# Mutations at the interface of a nanobody designed against HigA

Target, a bacterial addiction module antidote protein of the HigA family: MEMKNPVHPGLLIKECLDDLGVSVAEAAQGLGVTRQQLHKIIAQNSSVTPEMAFRLEKALGGVADTWLKMQMNYDLAQVRDRASSILVKKLTTKTAHL

Starting nanobody (VHH): QVQLVESGGGLVQAGGSLRLSCAASRYVFLISTMAWFRRAPGKEREFVAAIMGFRGSTYYADSVKGRFTISRDHAKNTVSLQMNSLRPEDTAVYYCAINRSFSLTPREEDYDYWGQGTRVTVSA

Structure prediction before any mutation:
């Protein structure tokens, strides 16, 4: 469950394509996305969305939920690394005296 | 569909070694966790070992730790179980199983695909 060093799903996508002998261009066409969109995900500059997770399940396998969880864990790790600089006001309930 | 075919079972004397192999029909191992389970006569099926396809992290049942080694070969789409220092209590039908998530889980219900099993008999 807890991953200490979460990995962006782009790395796994790249390893799958290398194992298949499939270029990014070929994979983008099969996934129904642009090469630029796929390159950004592989380069860890864009996220796997729910729709992309579904496309990855159909094209590569696994479960869409797992692809999304991998992305979520990565994103949360990035946020936690800078958590002290995130300024947020606690929201509290107003109580009526009447 | 994923098809799992185990091989390598047989009869061996206590203290001996066997290597089990499990083949899949695709690159499924990279995106999955693979495991070996076993069922001894008259007992419930129990977890033996698991390995993640991605990054190769492993997890072993205490009863086999130090004696058994799970490994995978992406190029051959196989997972193997090297069983050393075998004991009569290791006698069982051994099953290969695949969990489509990245969880190193010993829970039988978390595994989606199962082989038909290969028999290992360890004589005293």
């Amino acid at each position: 469950m807890e991953m200490k060093n979460p990995v962006h799903p782009g790395l796994l996508i790249k390893e799958c394509l290398d194992d298949l002998g499939v270029s990014v261009a070929e994979a983008a066409q099969g996934l129904g996305v642009t090469r630029q969109q796929l390159h950004k995900i592989i380069a860890q500059n864009s996220s796997v969305t729910p729709e992309m997770a579904f496309r990855l399940e159909k094209a590569l396998g696994g479960v869409a939920d797992t692809w999304l969880k991998m992305q979520m864990n990565y994103d949360l790790a990035q946020v936690r690394d800078r958590a002290s600089s995130i300024l947020v006001k606690k929201l509290t309930t107003k109580t009526a005296h009447l | 569909q994923v098809q799992l075919v185990e091989s390598g079972g047989g009869l061996v004397q206590a203290g001996g070694s066997l290597r089990l192999s499990c083949a899949a029909s695709r690159y499924v191992f990279l995106i999955s966790t693979m495991a070996w389970f076993r069922r001894a006569p008259g007992k419930e099926r129990e977890f033996v070992a698991a390995i993640m396809g991605f990054r190769g992290s492993t997890y072993y049942a205490d009863s086999v730790k130090g004696r058994f080694t799970i490994s995978r070969d992406h190029a051959k789409n196989t997972v193997s179980l090297q069983m050393n220092s075998l004991r009569p209590e290791d006698t069982a039908v051994y099953y290969c199983a695949i969990n489509r998530s990245f969880s190193l889980t010993p829970r039988e219900e978390d595994y989606d695909y199962w082989g038909q099993g290969t028999r290992v008999t360890v004589s005293a």

The site on HigA combines hydrophobic helical residues (Leu11, Leu12, Cys16, Leu20, Leu60, Trp67, Met70) with acidic Glu15 and Asp19, polar Thr66, the Gly61–Val63 loop and the N-terminal segment. The starting nanobody meets it through Tyr27, Leu30 and Ile31 in CDR1, Phe54 in CDR2, and Arg100 and Phe102 in CDR3. Numbering is sequential along each chain and follows no antibody scheme.

All structures and binding effects described here are computed, and none has been checked by experiment. Each round mutates the incumbent, the best design so far, and is judged against it.

## Round 1: Y27L + R100G

Y27L + R100G is predicted to weaken binding greatly. In the incumbent, Tyr27 rests on target Leu20 and Leu60 and hydrogen-bonds to the Leu60 backbone. Arg100 forms a salt bridge with target Glu57, bonds to the Gly62 backbone and touches Val63. Glycine cannot supply such side-chain interactions, but the variant has no reliable pose, so the cause is uncertain. The starting design stays.

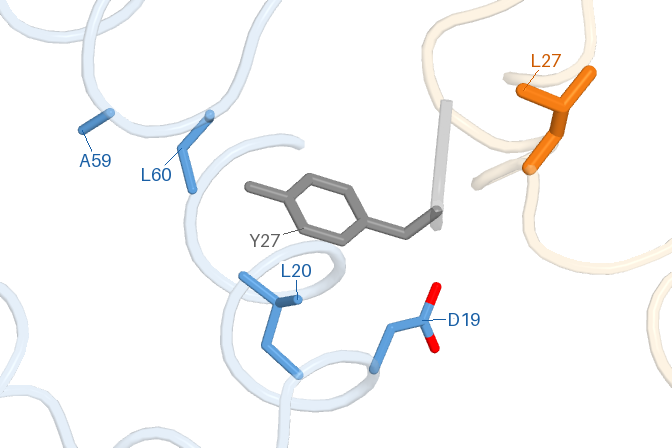
Y27L beside target Asp19, Leu20, Ala59 and Leu60, with the old side chain gray, the new one orange and target residues blue. Only one of the repeated predictions is pictured each time, with dashes for its possible hydrogen bonds; the text counts only contacts that most of the models share.

## Round 2: V28T + L30I + R100L

With V28T + L30I + R100L, computed binding goes down. Val28 has no stable target contact, whereas Leu30 lies against target Leu12, Glu15 and Cys16. The variant cannot be placed with confidence. Altered branching at position 30 or loss of the polar bonds of Arg100 could contribute, and none of the mutations is kept.

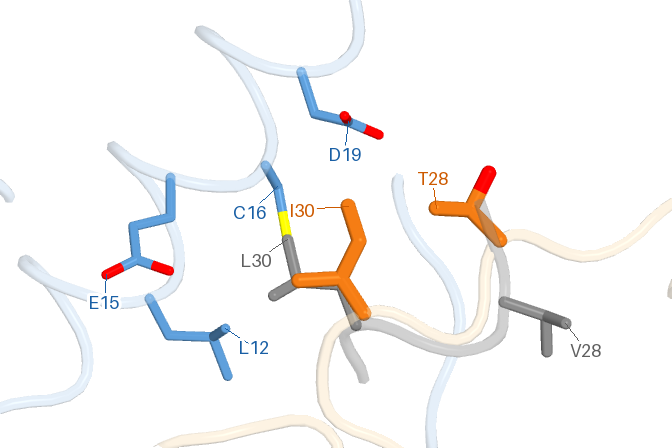
L30I and V28T, overlaid on the earlier pose, near target Leu12, Glu15, Cys16 and Asp19.

## Round 3: Y27L + I31L + F102M

Y27L + I31L + F102M is computed to be highly favorable and gives the new incumbent. Where Ile31 reaches only target Gly61, Leu31 also meets Leu12, Cys16, Gly62 and Trp67. Leu27 sits on target Cys16 and Leu20, giving up the tyrosine's hold on Leu60. Met102 keeps target Leu12 and Thr66 but loses Met70. Leucine branches farther from the backbone than isoleucine, which may let residue 31 settle deeper into the hydrophobic surface, although the individual effects are not separated.

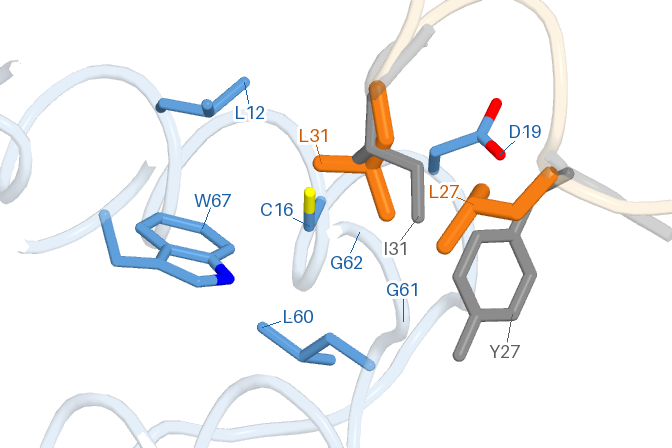
I31L and Y27L with target Leu12, Cys16, Asp19, Leu60, Gly61, Gly62 and Trp67.

## Round 4: M34V

M34V is predicted to strengthen binding and is carried forward. Neither side chain at this CDR1 position makes a persistent target contact. Elsewhere, Arg26 gains target Leu20, Leu27 gains target Leu60, and the Arg100 backbone hydrogen-bonds to target Thr66. The benefit therefore appears indirect, perhaps because the compact valine changes how the loops are seated.

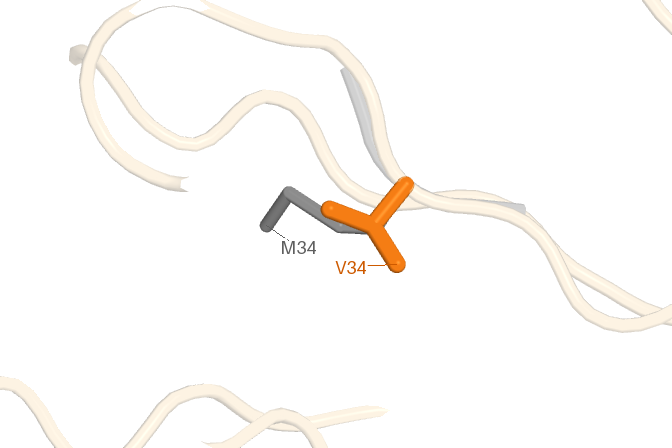
M34V, with no target residue near enough to be drawn.

## Round 5: R26K + L27N

After R26K + L27N, the modelled interaction gets much weaker. The incumbent's Arg26 forms a salt bridge with target Asp19, bonds to its backbone and touches Leu20, while Leu27 covers target Cys16, Asp19, Leu20 and Leu60. Neither replacement holds a stable contact, and the Arg100 backbone bond to target Thr66 disappears. Asparagine is probably too polar for this patch, and lysine keeps the charge without arginine's broad hydrogen-bonding group. The incumbent stands.

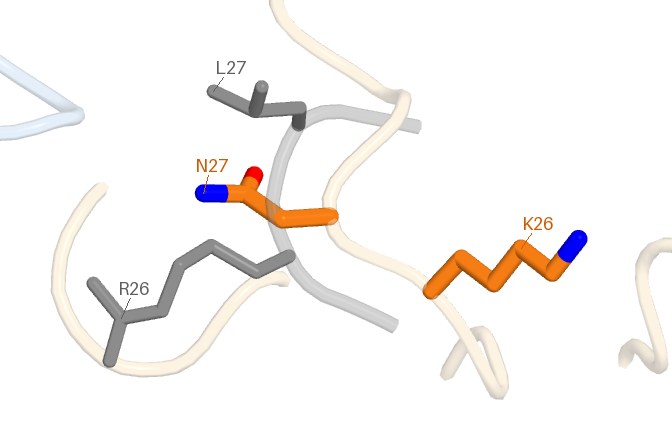
L27N and R26K, with the old binder overlaid on the new pose and no target residue close enough to draw.

## Round 6: L27N + F54I + L104F

L27N + F54I + L104F is computed to be strongly unfavorable and is dropped. In the incumbent, Phe54 spreads over target Val7, Leu11, Leu12, Glu15 and Met70, and Leu104 shares a backbone hydrogen bond with target Met1. No dependable pose emerges for the variant. Losing the ring at position 54 may matter, but Asn27, also present in round 5, is another plausible cause.

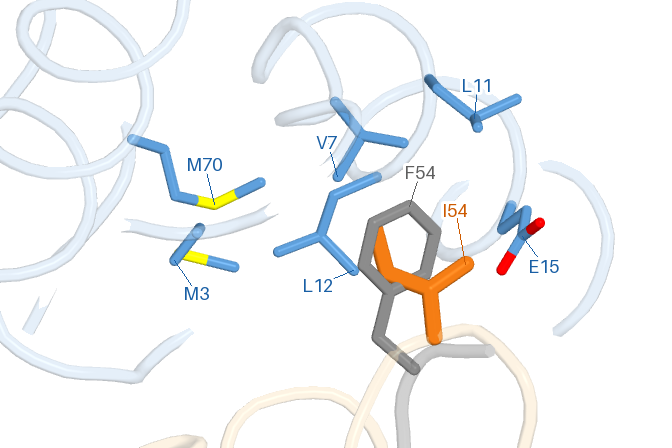
F54I among target Met3, Val7, Leu11, Leu12, Glu15 and Met70.

## Round 7: L27Y + R100L

With L27Y + R100L, computed binding goes down sharply, so the incumbent remains. Tyr27 hydrogen-bonds to target Asp19 and keeps Leu20 but leaves Cys16 and Leu60. Leu100 retains target Val63 without the backbone bond to Thr66. Arg26 also loses target Leu20, and Arg55 its bond to the backbone of target Asn5. The new hydrogen bond apparently does not repay these losses.

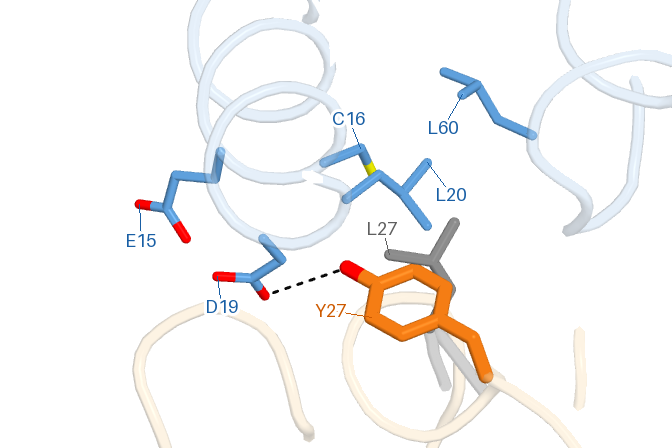
L27Y beside target Glu15, Cys16, Asp19, Leu20 and Leu60.

## Round 8: R26Y + R100Y

R26Y + R100Y leaves predicted binding about the same and is not adopted. Tyr26 touches target Asp19 without arginine's salt bridge or hydrogen bond. Leu27 loses target Asp19, and Arg55 its bond to target Asn5. Tyr100, however, adds target Gly62 while keeping Val63 and Thr66. A gain at position 100 may offset a loss at 26, though both could be nearly neutral.

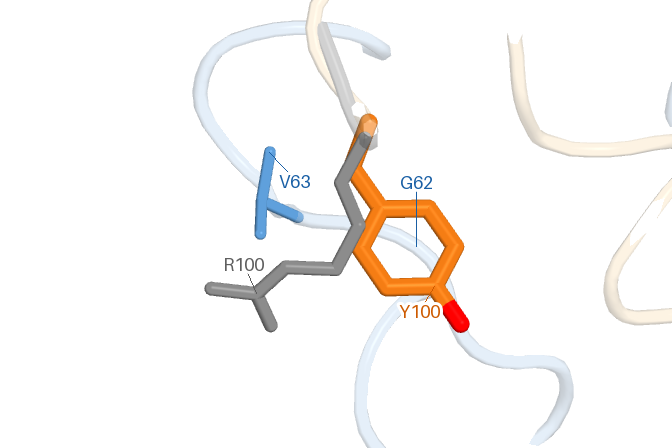
R100Y next to target Gly62 and Val63.

## Round 9: M52D + R100F

With M52D + R100F, the modelled interaction gets stronger, and both mutations enter the incumbent. Phe100 lies on target Gly62 and Val63 and preserves the backbone bond to Thr66. Glycine leaves the main chain exposed, which plausibly suits a flat ring. Asp52, like the methionine it replaces, only grazes target Met3, but Arg55 now contacts that residue and bonds to the backbone of target Lys4. Either mutation could account for the gain.

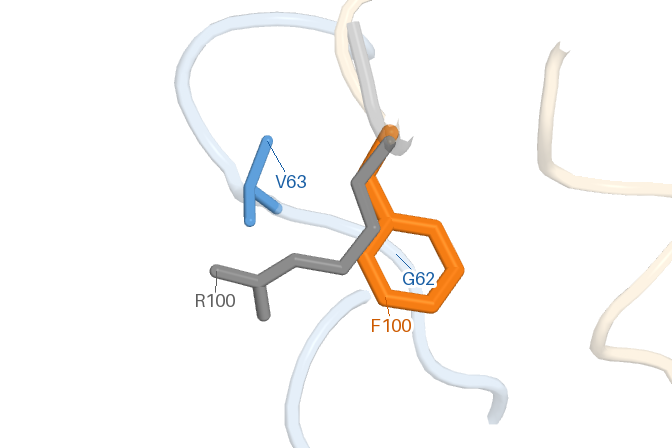
R100F next to target Gly62 and Val63.

## Round 10: L30V

L30V is predicted to weaken binding substantially. Leu30 spans target Leu12, Glu15 and Cys16, whereas Val30 reaches only Glu15. The Arg26 salt bridge to target Asp19 and the Arg55 bond to target Lys4 also vanish. Valine seems too short to reach the hydrophobic part of the helix, and leucine is retained.

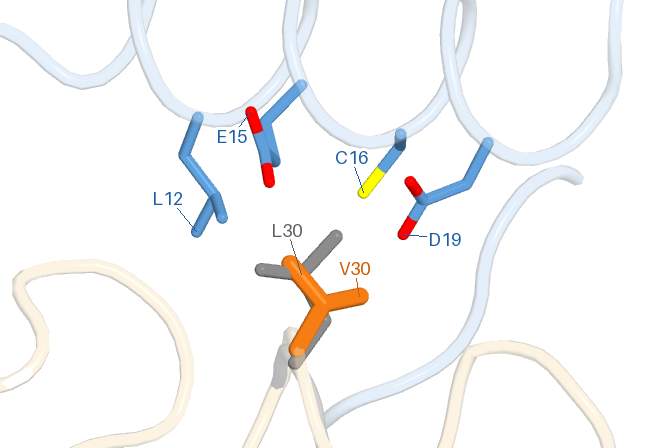
L30V against target Leu12, Glu15, Cys16 and Asp19.

## Round 11: F54A + R55V + F100L

F54A + R55V + F100L is computed to be very unfavorable and is discarded. The variant's placement is uncertain, so any explanation rests on the incumbent. Alanine is unlikely to fill the hydrophobic space of Phe54, valine lacks the donors with which Arg55 can bind the backbone of target Lys4 and Asn5, and leucine removes the ring from target Gly62.

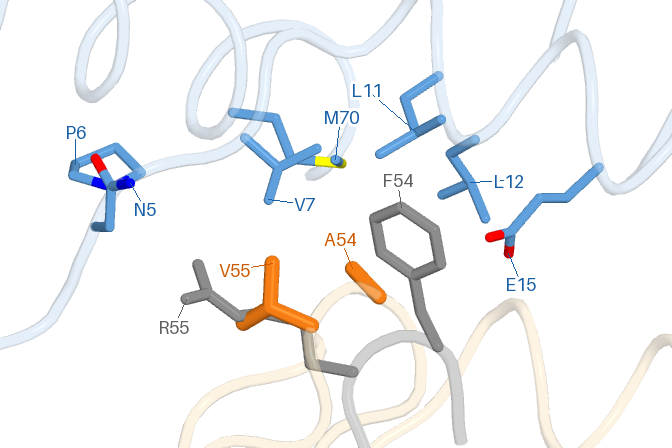
F54A and R55V near target Asn5, Pro6, Val7, Leu11, Leu12, Glu15 and Met70.

## Round 12: S103R

S103R makes essentially no difference to computed binding, and the incumbent keeps serine. Neither residue engages the target consistently, which may be why this CDR3 position tolerates added bulk and positive charge without benefiting from them.

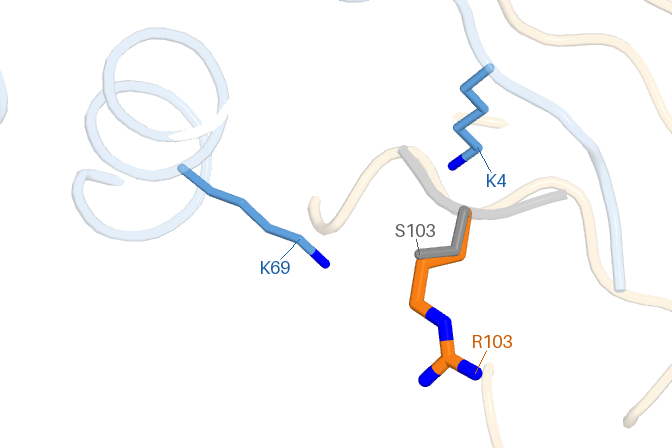
S103R with target Lys4 and Lys69.

## Round 13: F100Y + S101H

After F100Y + S101H, the modelled interaction gets far weaker, and the incumbent is unchanged. The local contacts do not explain so large a drop: Tyr100 keeps the partners of Phe100, and residue 101 remains marginal, brushing target Val63 and Thr66 instead of Thr66 and Lys69. A wider shift may be responsible, since Met102 trades target Leu12 for Met70, Leu27 loses target Leu60, and Arg26 loses its bond to the backbone of target Asp19.

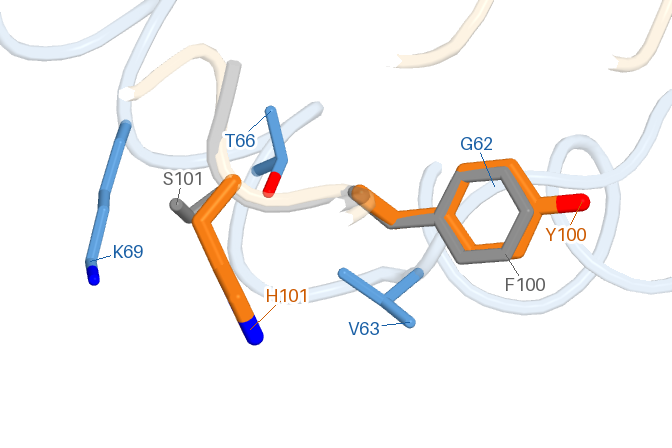
F100Y and S101H with target Gly62, Val63, Thr66 and Lys69.

## Round 14: L27Y + F54T + R55G

L27Y + F54T + R55G is predicted to weaken binding greatly and is set aside. Without a trustworthy pose, the new contacts are unknown. The mutations remove the main contacting side chains of CDR2 and restore the tyrosine seen in round 7, so several losses may combine.

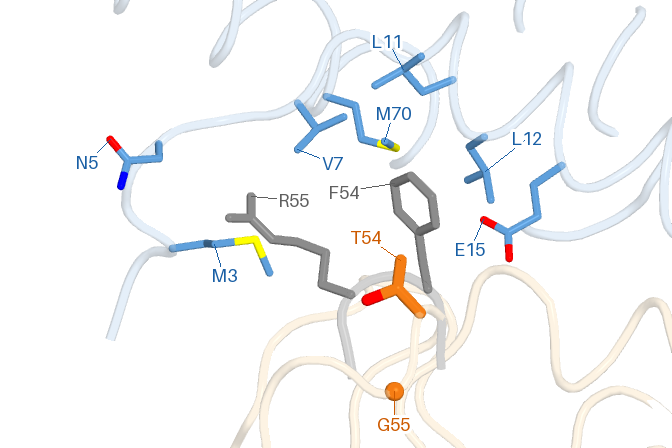
F54T and R55G, overlaid on the earlier pose, near target Met3, Asn5, Val7, Leu11, Leu12, Glu15 and Met70.

## Round 15: L27Y + L30I + D52L

With L27Y + L30I + D52L, computed binding goes down steeply. Tyr27 again hydrogen-bonds to target Asp19, this time losing Cys16, Leu20 and Leu60. Ile30 also loses target Cys16, and Leu52 makes no lasting contact. The polar bonds from Arg26 to target Asp19 and from Arg55 to target Lys4 break. Poorer hydrophobic packing by CDR1 is a likely contributor, and the incumbent stays.

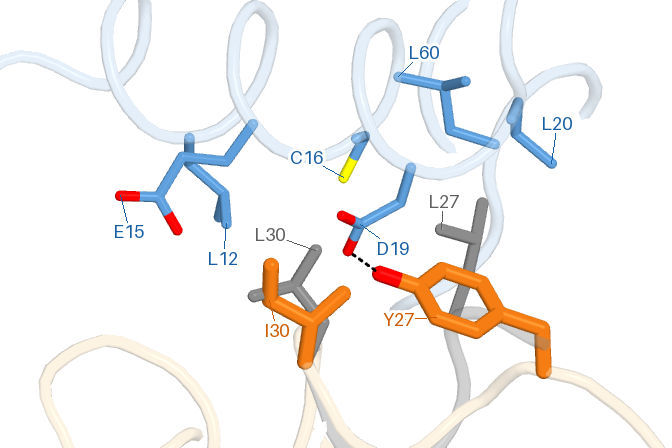
L27Y and L30I with target Leu12, Glu15, Cys16, Asp19, Leu20 and Leu60.

## Round 16: L31Y

L31Y is computed to be strongly unfavorable, so leucine remains. Leu31 nestles among target Leu12, Cys16, Gly61, Gly62 and Trp67. Tyrosine is probably too large for that space, or its hydroxyl too polar, although the variant yields no reliable pose to confirm this.

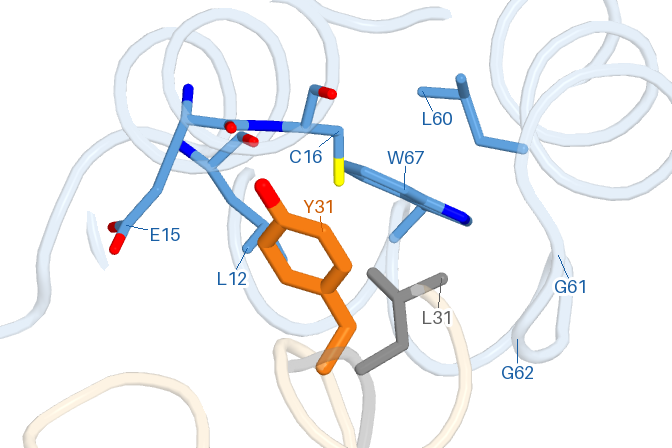
L31Y, overlaid on the earlier pose, among target Leu12, Glu15, Cys16, Leu60, Gly61, Gly62 and Trp67.

## The final design and what the predictions favor

The best design overall is the incumbent from round 9: QVQLVESGGGLVQAGGSLRLSCAASRLVFLLSTVAWFRRAPGKEREFVAAIDGFRGSTYYADSVKGRFTISRDHAKNTVSLQMNSLRPEDTAVYYCAINFSMSLTPREEDYDYWGQGTRVTVSA

It carries Y27L + I31L + M34V + M52D + R100F + F102M. Its interface is modelled with confidence, and its predicted binding is far stronger than that of the start.

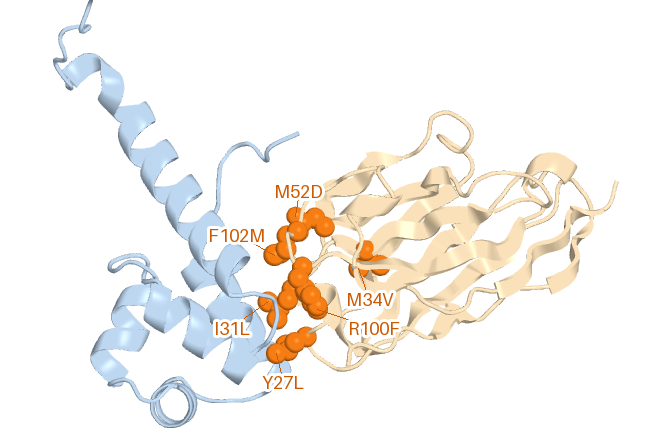
The final complex, with the target pale blue, the binder pale orange and side chains that differ from the start as orange spheres.

The predictions favor leucines at binder positions 27, 30 and 31, covering the hydrophobic surface around target Leu12, Cys16, Leu20 and Leu60. Single mutations support Leu30 and Leu31, as well as Val34 behind the interface. The remaining preferences rest on contacts and combined mutations: phenylalanine at 54 for the patch around target Leu11 and Met70, phenylalanine at 100 over target Gly62 and Val63, and a hydrophobic residue such as methionine at 102. Arginines supply the polar contacts, with Arg26 holding target Asp19 and Arg55 the target's N-terminal backbone.

The predictions argue against shortening residue 30 or placing a bulky ring at 31. Less directly, they disfavor asparagine or tyrosine at 27, isoleucine at 30, smaller nonaromatic residues at 54 and 100, and Tyr100 paired with His101.